Minibinder variants against a Haloarculaceae KaiC-like domain-containing protein

Target sequence: MSSAGALDDIGDVSNVLVLGPSVDESVDTGCKRLLTAGDEEAVLVVSFMLSPKQWVDGWVERVGDLPEELVVVTTSDAFTQPGETEDDLPDPVTVEYLSSPGDLTGIGMVVSKYLERWHEADREMAVCFDSLTTLLQYGETHSIYRFLHLITTRISGADARAHFHLDPDTQDKQTVSTITSTFQAIARHTDSGWEVKRR

Starting binder sequence: GLTIEEYWARSEKTPEFQAGQRALRALFRRVVEDPEATREEEEALQALLRALFRPSEGSDRPPAELDVPRLRREIARAEAVMAAR

The structures are computed rather than measured, and each effect on binding is a structure prediction model's judgement of the interface.

1. What does R54H, in the loop after the binder's third helix, do to binding? Prediction: The variant is predicted to bind about as tightly as the starting design, which is retained. The arginine forms a salt bridge with target E116, hydrogen-bonds to H119 and lies against E120. Histidine touches only E120, but hydrogen-bonds to it, and binder I4 and P55 also meet that glutamate, perhaps offsetting the losses.

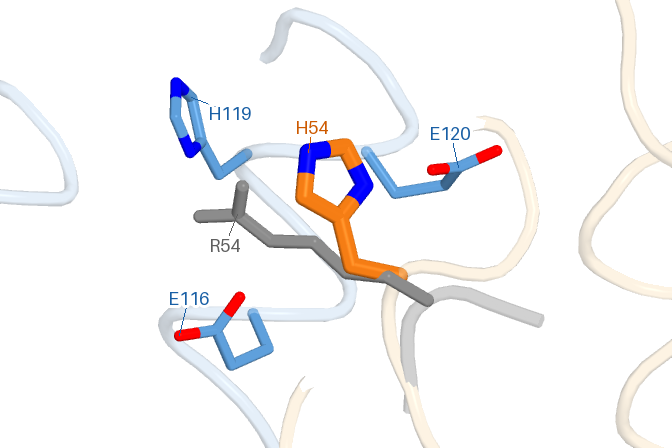
R54H beside target E116, H119 and E120, with the old side chain gray, the new one orange and target residues blue. These views use one predicted model apiece and draw its polar contacts as dashes; the text follows the consensus of the predictions, so the two can differ.

2. How does the binder fare with Q46D in helix 3? Prediction: It is predicted to bind more tightly, and this becomes the best design so far. Glutamine only grazes target R154, whereas aspartate forms a salt bridge with it. Pairing opposite charges probably explains the gain, even though binder E12 loses its bridge to target K113.

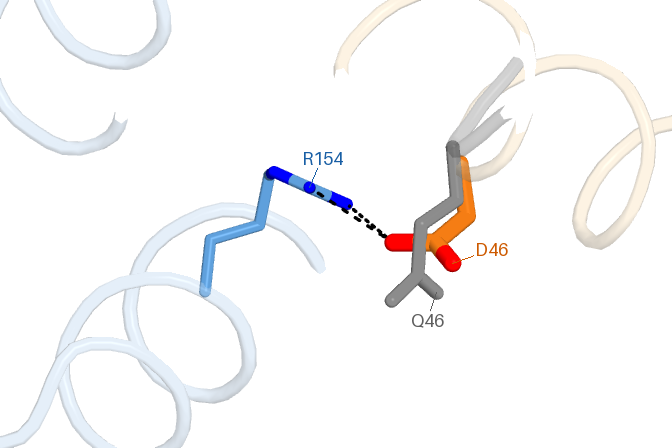
Q46D with target R154.

3. What follows from L45E, also in helix 3? Prediction: By the model, the variant is about as likely to bind as the best design so far, and the edit is dropped. Leucine's nonpolar contact with target L150 gives way to a salt bridge with R154. Binder D46 loses its own bridge to that arginine, so one charge pair seems simply to replace another.

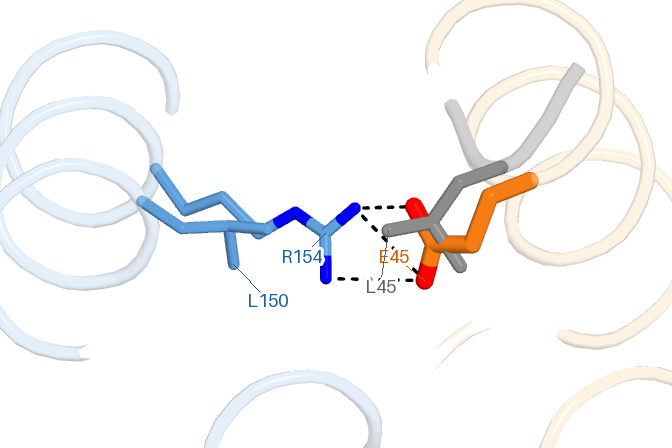
L45E with target L150 and R154.

4. Does R29Y in helix 2 change binding? Prediction: Predicted binding hardly moves, and arginine stays. It rests against target T105, which tyrosine only brushes, while binder E33 gains a hydrogen bond to target S143. The contact at position 29 appears either minor or easily compensated.

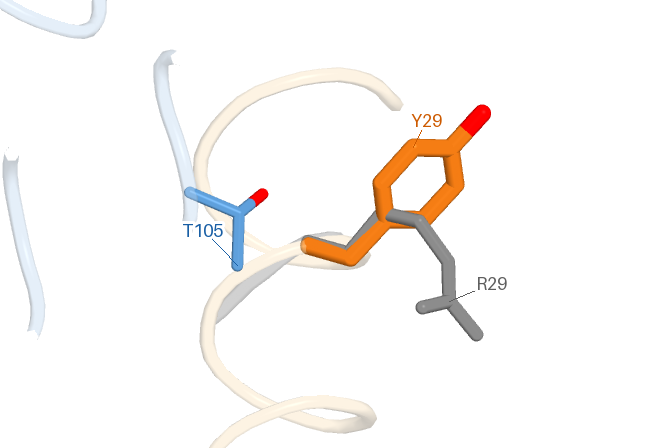
R29Y with target T105.

5. What is the effect of F28H in helix 2? Prediction: The variant is predicted to bind far more weakly and is set aside. Both rings lie against target T105, G108, M109 and L150, so the contacts alone do not explain the drop. One plausible reason is that this largely nonpolar patch suits phenylalanine better than the smaller, more polar histidine.

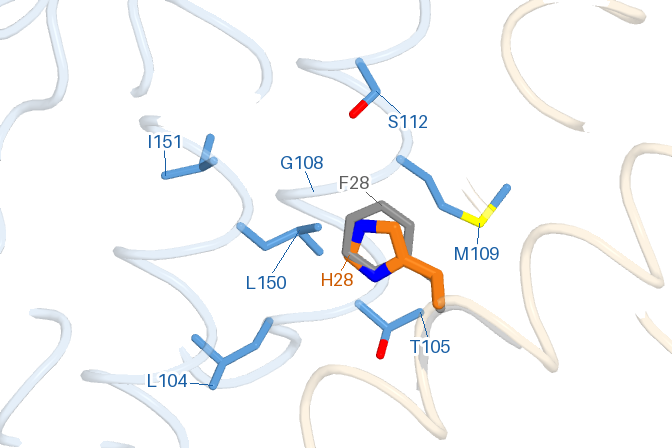
F28H among target L104, T105, G108, M109, S112, L150 and I151.

6. What happens when I4E in helix 1 is paired with Q21Y in helix 2? Prediction: Binding is expected to stay much the same, and neither edit is kept. Isoleucine sits against target A121, while glutamate only skims A121 and R117. Tyrosine makes fuller contact with target M109 than glutamine does. A small loss and gain may cancel, or neither may matter.

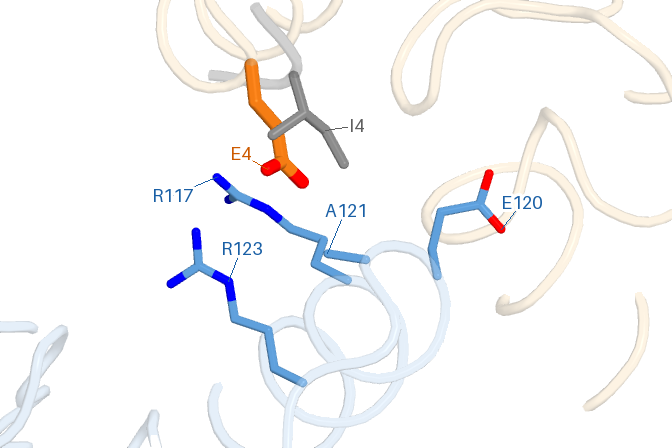
I4E with target R117, E120, A121 and R123.

7. How do F28V in helix 2 and R54H in the loop fare together? Prediction: The model makes this variant far less likely to bind, so both are discarded. Valine keeps the contact with target T105 but does not reach G108, M109 or L150. Histidine again trades target E116 and H119 for a hydrogen bond to E120. Since R54H alone changes little in variant 1, the shortened side chain at 28 is the likelier cause.

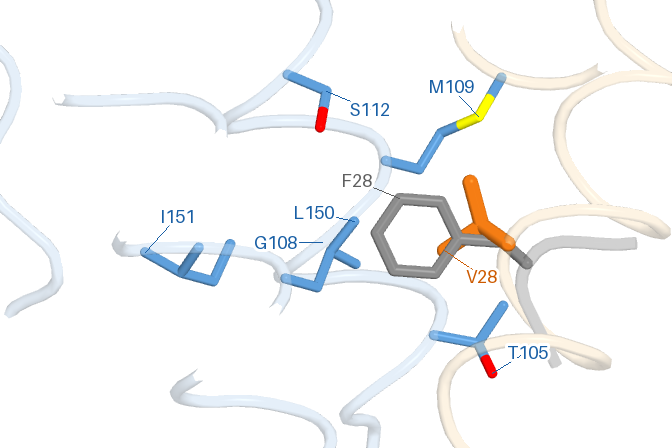
F28V among target T105, G108, M109, S112, L150 and I151.

8. What does F53E in helix 3 do? Prediction: The variant is predicted to bind about equally tightly, and phenylalanine remains. Glutamate lies along the same target residues, K113, E116 and R117, and adds a salt bridge to R117. On this charged surface, an ion pair may make up for the missing ring.

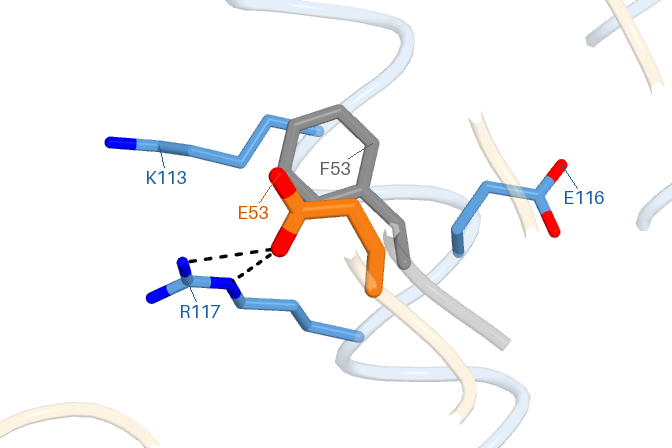
F53E with target K113, E116 and R117.

9. What comes of combining F28Y in helix 2 with S56D in the loop? Prediction: Much weaker binding is predicted, and neither edit goes forward. Tyrosine keeps phenylalanine's contacts and hydrogen-bonds to target S112 and the G108 backbone. Aspartate loses serine's hydrogen bonds to target E120 and puts a negative charge beside it. That repulsion, the cost of burying a hydroxyl, or both could be responsible.

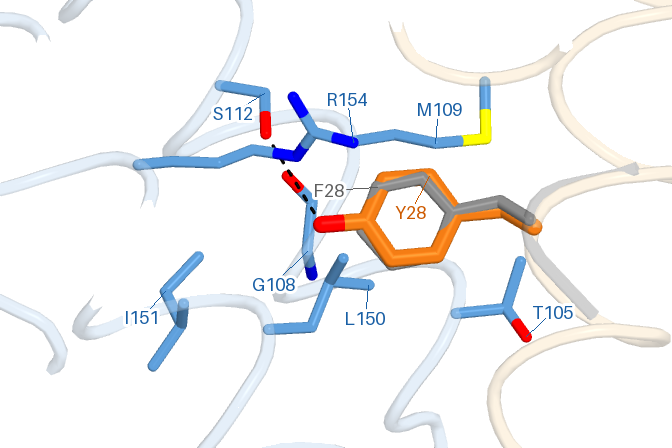
F28Y among target T105, G108, M109, S112, L150, I151 and R154.

10. How does R25K in helix 2 affect the design? Prediction: It is about as likely to bind, by the model, so arginine is retained. Both side chains are long and positive, and both lie against target M109, which probably makes them interchangeable here.

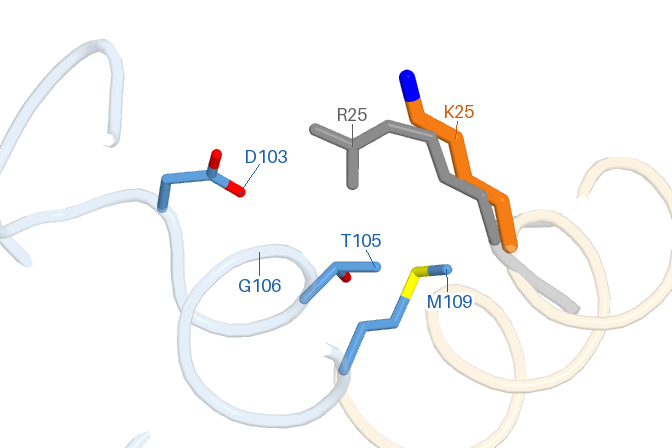
R25K with target D103, T105, G106 and M109.

11. What results from F17Y in helix 2 together with A64G in the loop? Prediction: The variant is more likely to bind, by the model, and becomes the best design so far. Phenylalanine has no lasting contact with the target, but tyrosine, with its added hydroxyl, hydrogen-bonds to R117. Glycine preserves alanine's backbone hydrogen bond to target E120, and binder P63 now meets E120 too. The new bond or a more pliable loop could account for the gain.

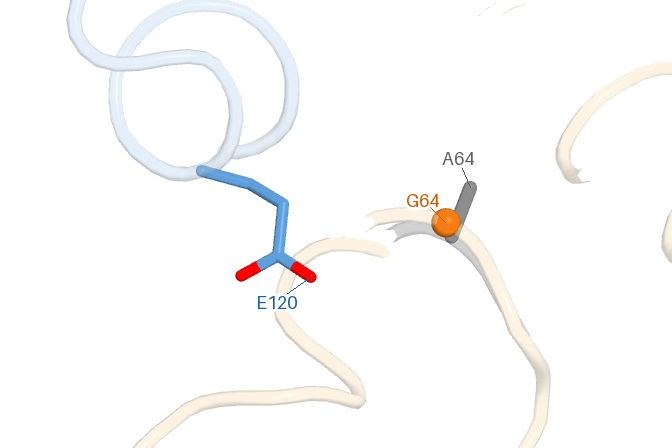
A64G with target E120.

12. What do W8E and E12Y, both in helix 1, do together? Prediction: The variant is predicted to bind more weakly and is not kept. The salt bridge to target R117 moves from binder position 12 to 8, and the new tyrosine hydrogen-bonds to R117. Binder I4 and P63 lose touch with target A121 and E120, respectively. Tryptophan's broad face may suit the arginine better, though neither edit is tested alone.

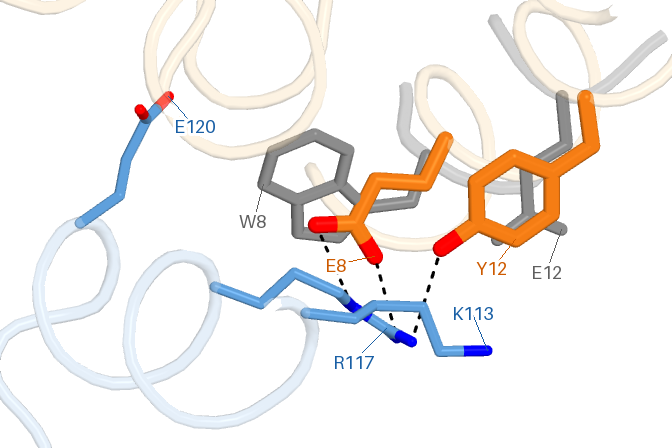
W8E and E12Y with target K113, R117 and E120.

13. How does the binder respond to L24A in helix 2 plus D46W in helix 3? Prediction: Tighter binding is predicted, and both edits join the best design so far. Alanine still touches target M109. Tryptophan gives up the salt bridge to target R154 and instead lies across R154 and L150, while binder F28 and L45 lose contact with L150. Binder E5 also gains a salt bridge to target R123. The large ring may cover this patch well, or the smaller alanine may let the helices settle differently.

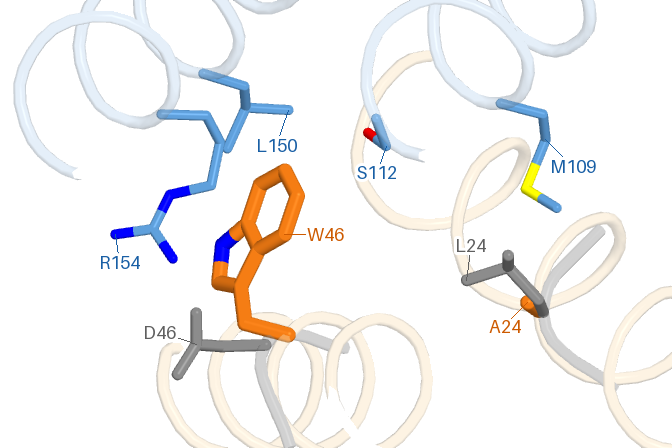
D46W and L24A with target M109, S112, L150 and R154.

14. What is the outcome of A24L in helix 2 with F53A in helix 3? Prediction: This variant is far less likely to bind, by the model, and is dropped. Position 24 touches target M109 either way. Alanine at 53 keeps target E116 but loses S112 and K113, plausibly leaving a gap. The returning bulk of leucine may also contribute, and the two effects cannot be separated.

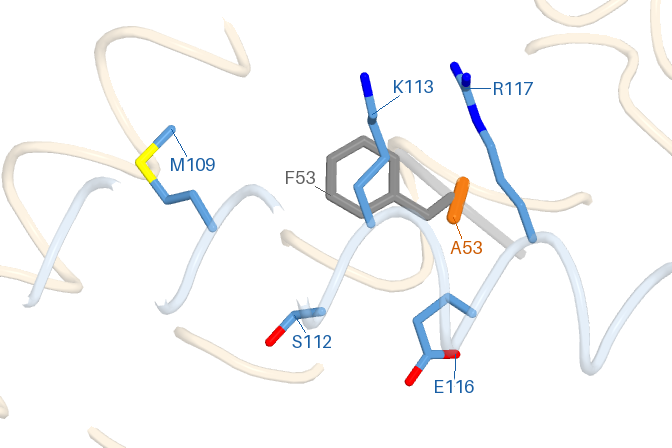
F53A with target M109, S112, K113, E116 and R117.

15. What happens with F53Q in helix 3 and R54L just after it? Prediction: The binder is predicted to bind much more weakly, so neither edit stays. Glutamine loses the ring's contact with target S112 but hydrogen-bonds to R117. Leucine touches only target E120, giving up the E116 salt bridge and H119 hydrogen bond. Each position tolerates another residue in earlier variants, so the cause may be the double change, or a nonpolar leucine beside acidic residues.

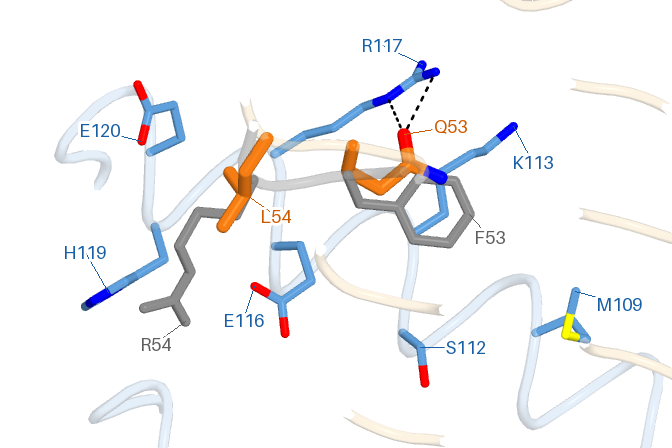
F53Q and R54L with target M109, S112, K113, E116, R117, H119 and E120.

16. Does P55K in the loop alter binding? Prediction: The model leaves the likelihood of binding essentially unchanged, and proline stays. Lysine keeps the contact with target E120 and adds a backbone hydrogen bond to it. Binder S56 loses its own backbone bond there, and binder Y17 its bond to target R117, so the changes may balance.

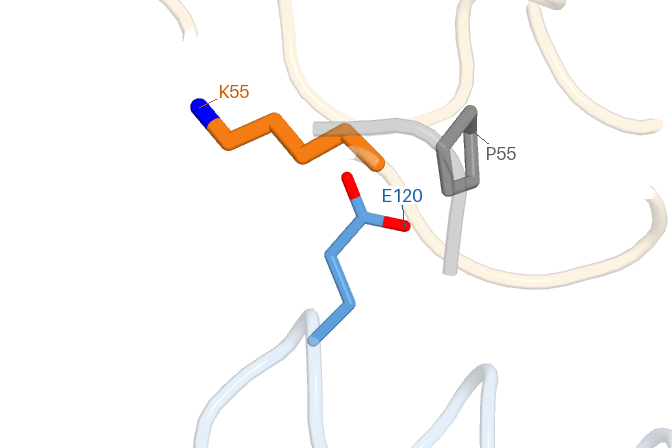
P55K with target E120.

17. What does V31S in helix 2 do? Prediction: The variant is predicted to bind about as tightly as the best design so far and does not replace it. Valine rests on target L150, whereas serine only grazes L150 and R146. Binder F28 regains L150 and binder E42 hydrogen-bonds to target H149, which may compensate.

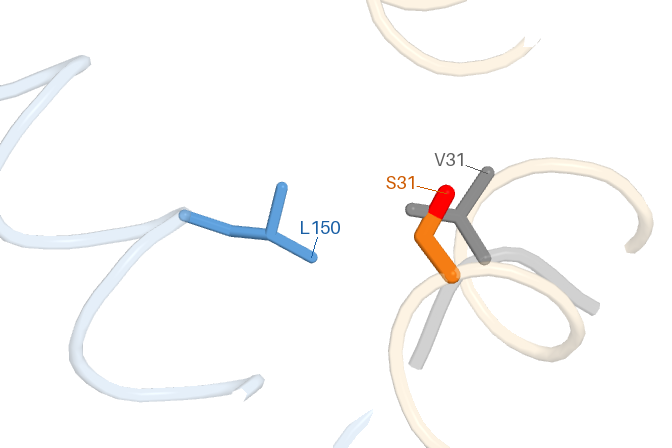
V31S with target L150.

The best design overall is variant 13. It differs from the start by F17Y, L24A, Q46W and A64G, and is predicted to bind far more tightly, through a confidently modelled interface.

Final binder sequence: GLTIEEYWARSEKTPEYQAGQRAARALFRRVVEDPEATREEEEALWALLRALFRPSEGSDRPPGELDVPRLRREIARAEAVMAAR

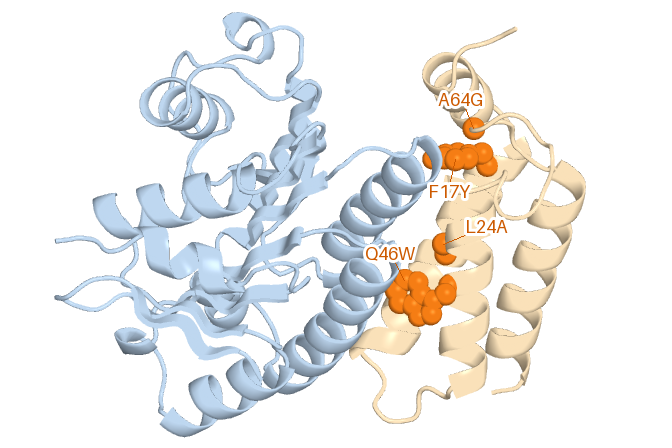
The whole final complex, with the target pale blue, the binder pale orange and side chains that differ from the start as orange spheres.

Against this target, the predictions favor phenylalanine at binder position 28, on the helical patch around target T105 and G108. Every variant with histidine, valine or tyrosine there is predicted to bind far more weakly, although only histidine is tested alone. At binder position 46 they favor a partner for target R154: aspartate over glutamine, and better still tryptophan, which also covers target L150, when accompanied by alanine at binder position 24.

Along the target's charged stretch from K113 to E120, the predictions favor a mix of rings and polar partners. Binder W8, E12 and Y17 surround target R117, with Y17 favored as a pair with G64. Position 53 appears to need enough length to reach target K113, as phenylalanine and glutamate have. The loop seems best served by hydrogen-bonding residues near target E120, such as arginine or histidine at 54 and serine at 56. Besides replacing F28, the changes to avoid are swapping out W8 and E12 together, alanine at 53 with leucine at 24, glutamine at 53 with leucine at 54, and possibly an acid at 56, all on the evidence of paired edits.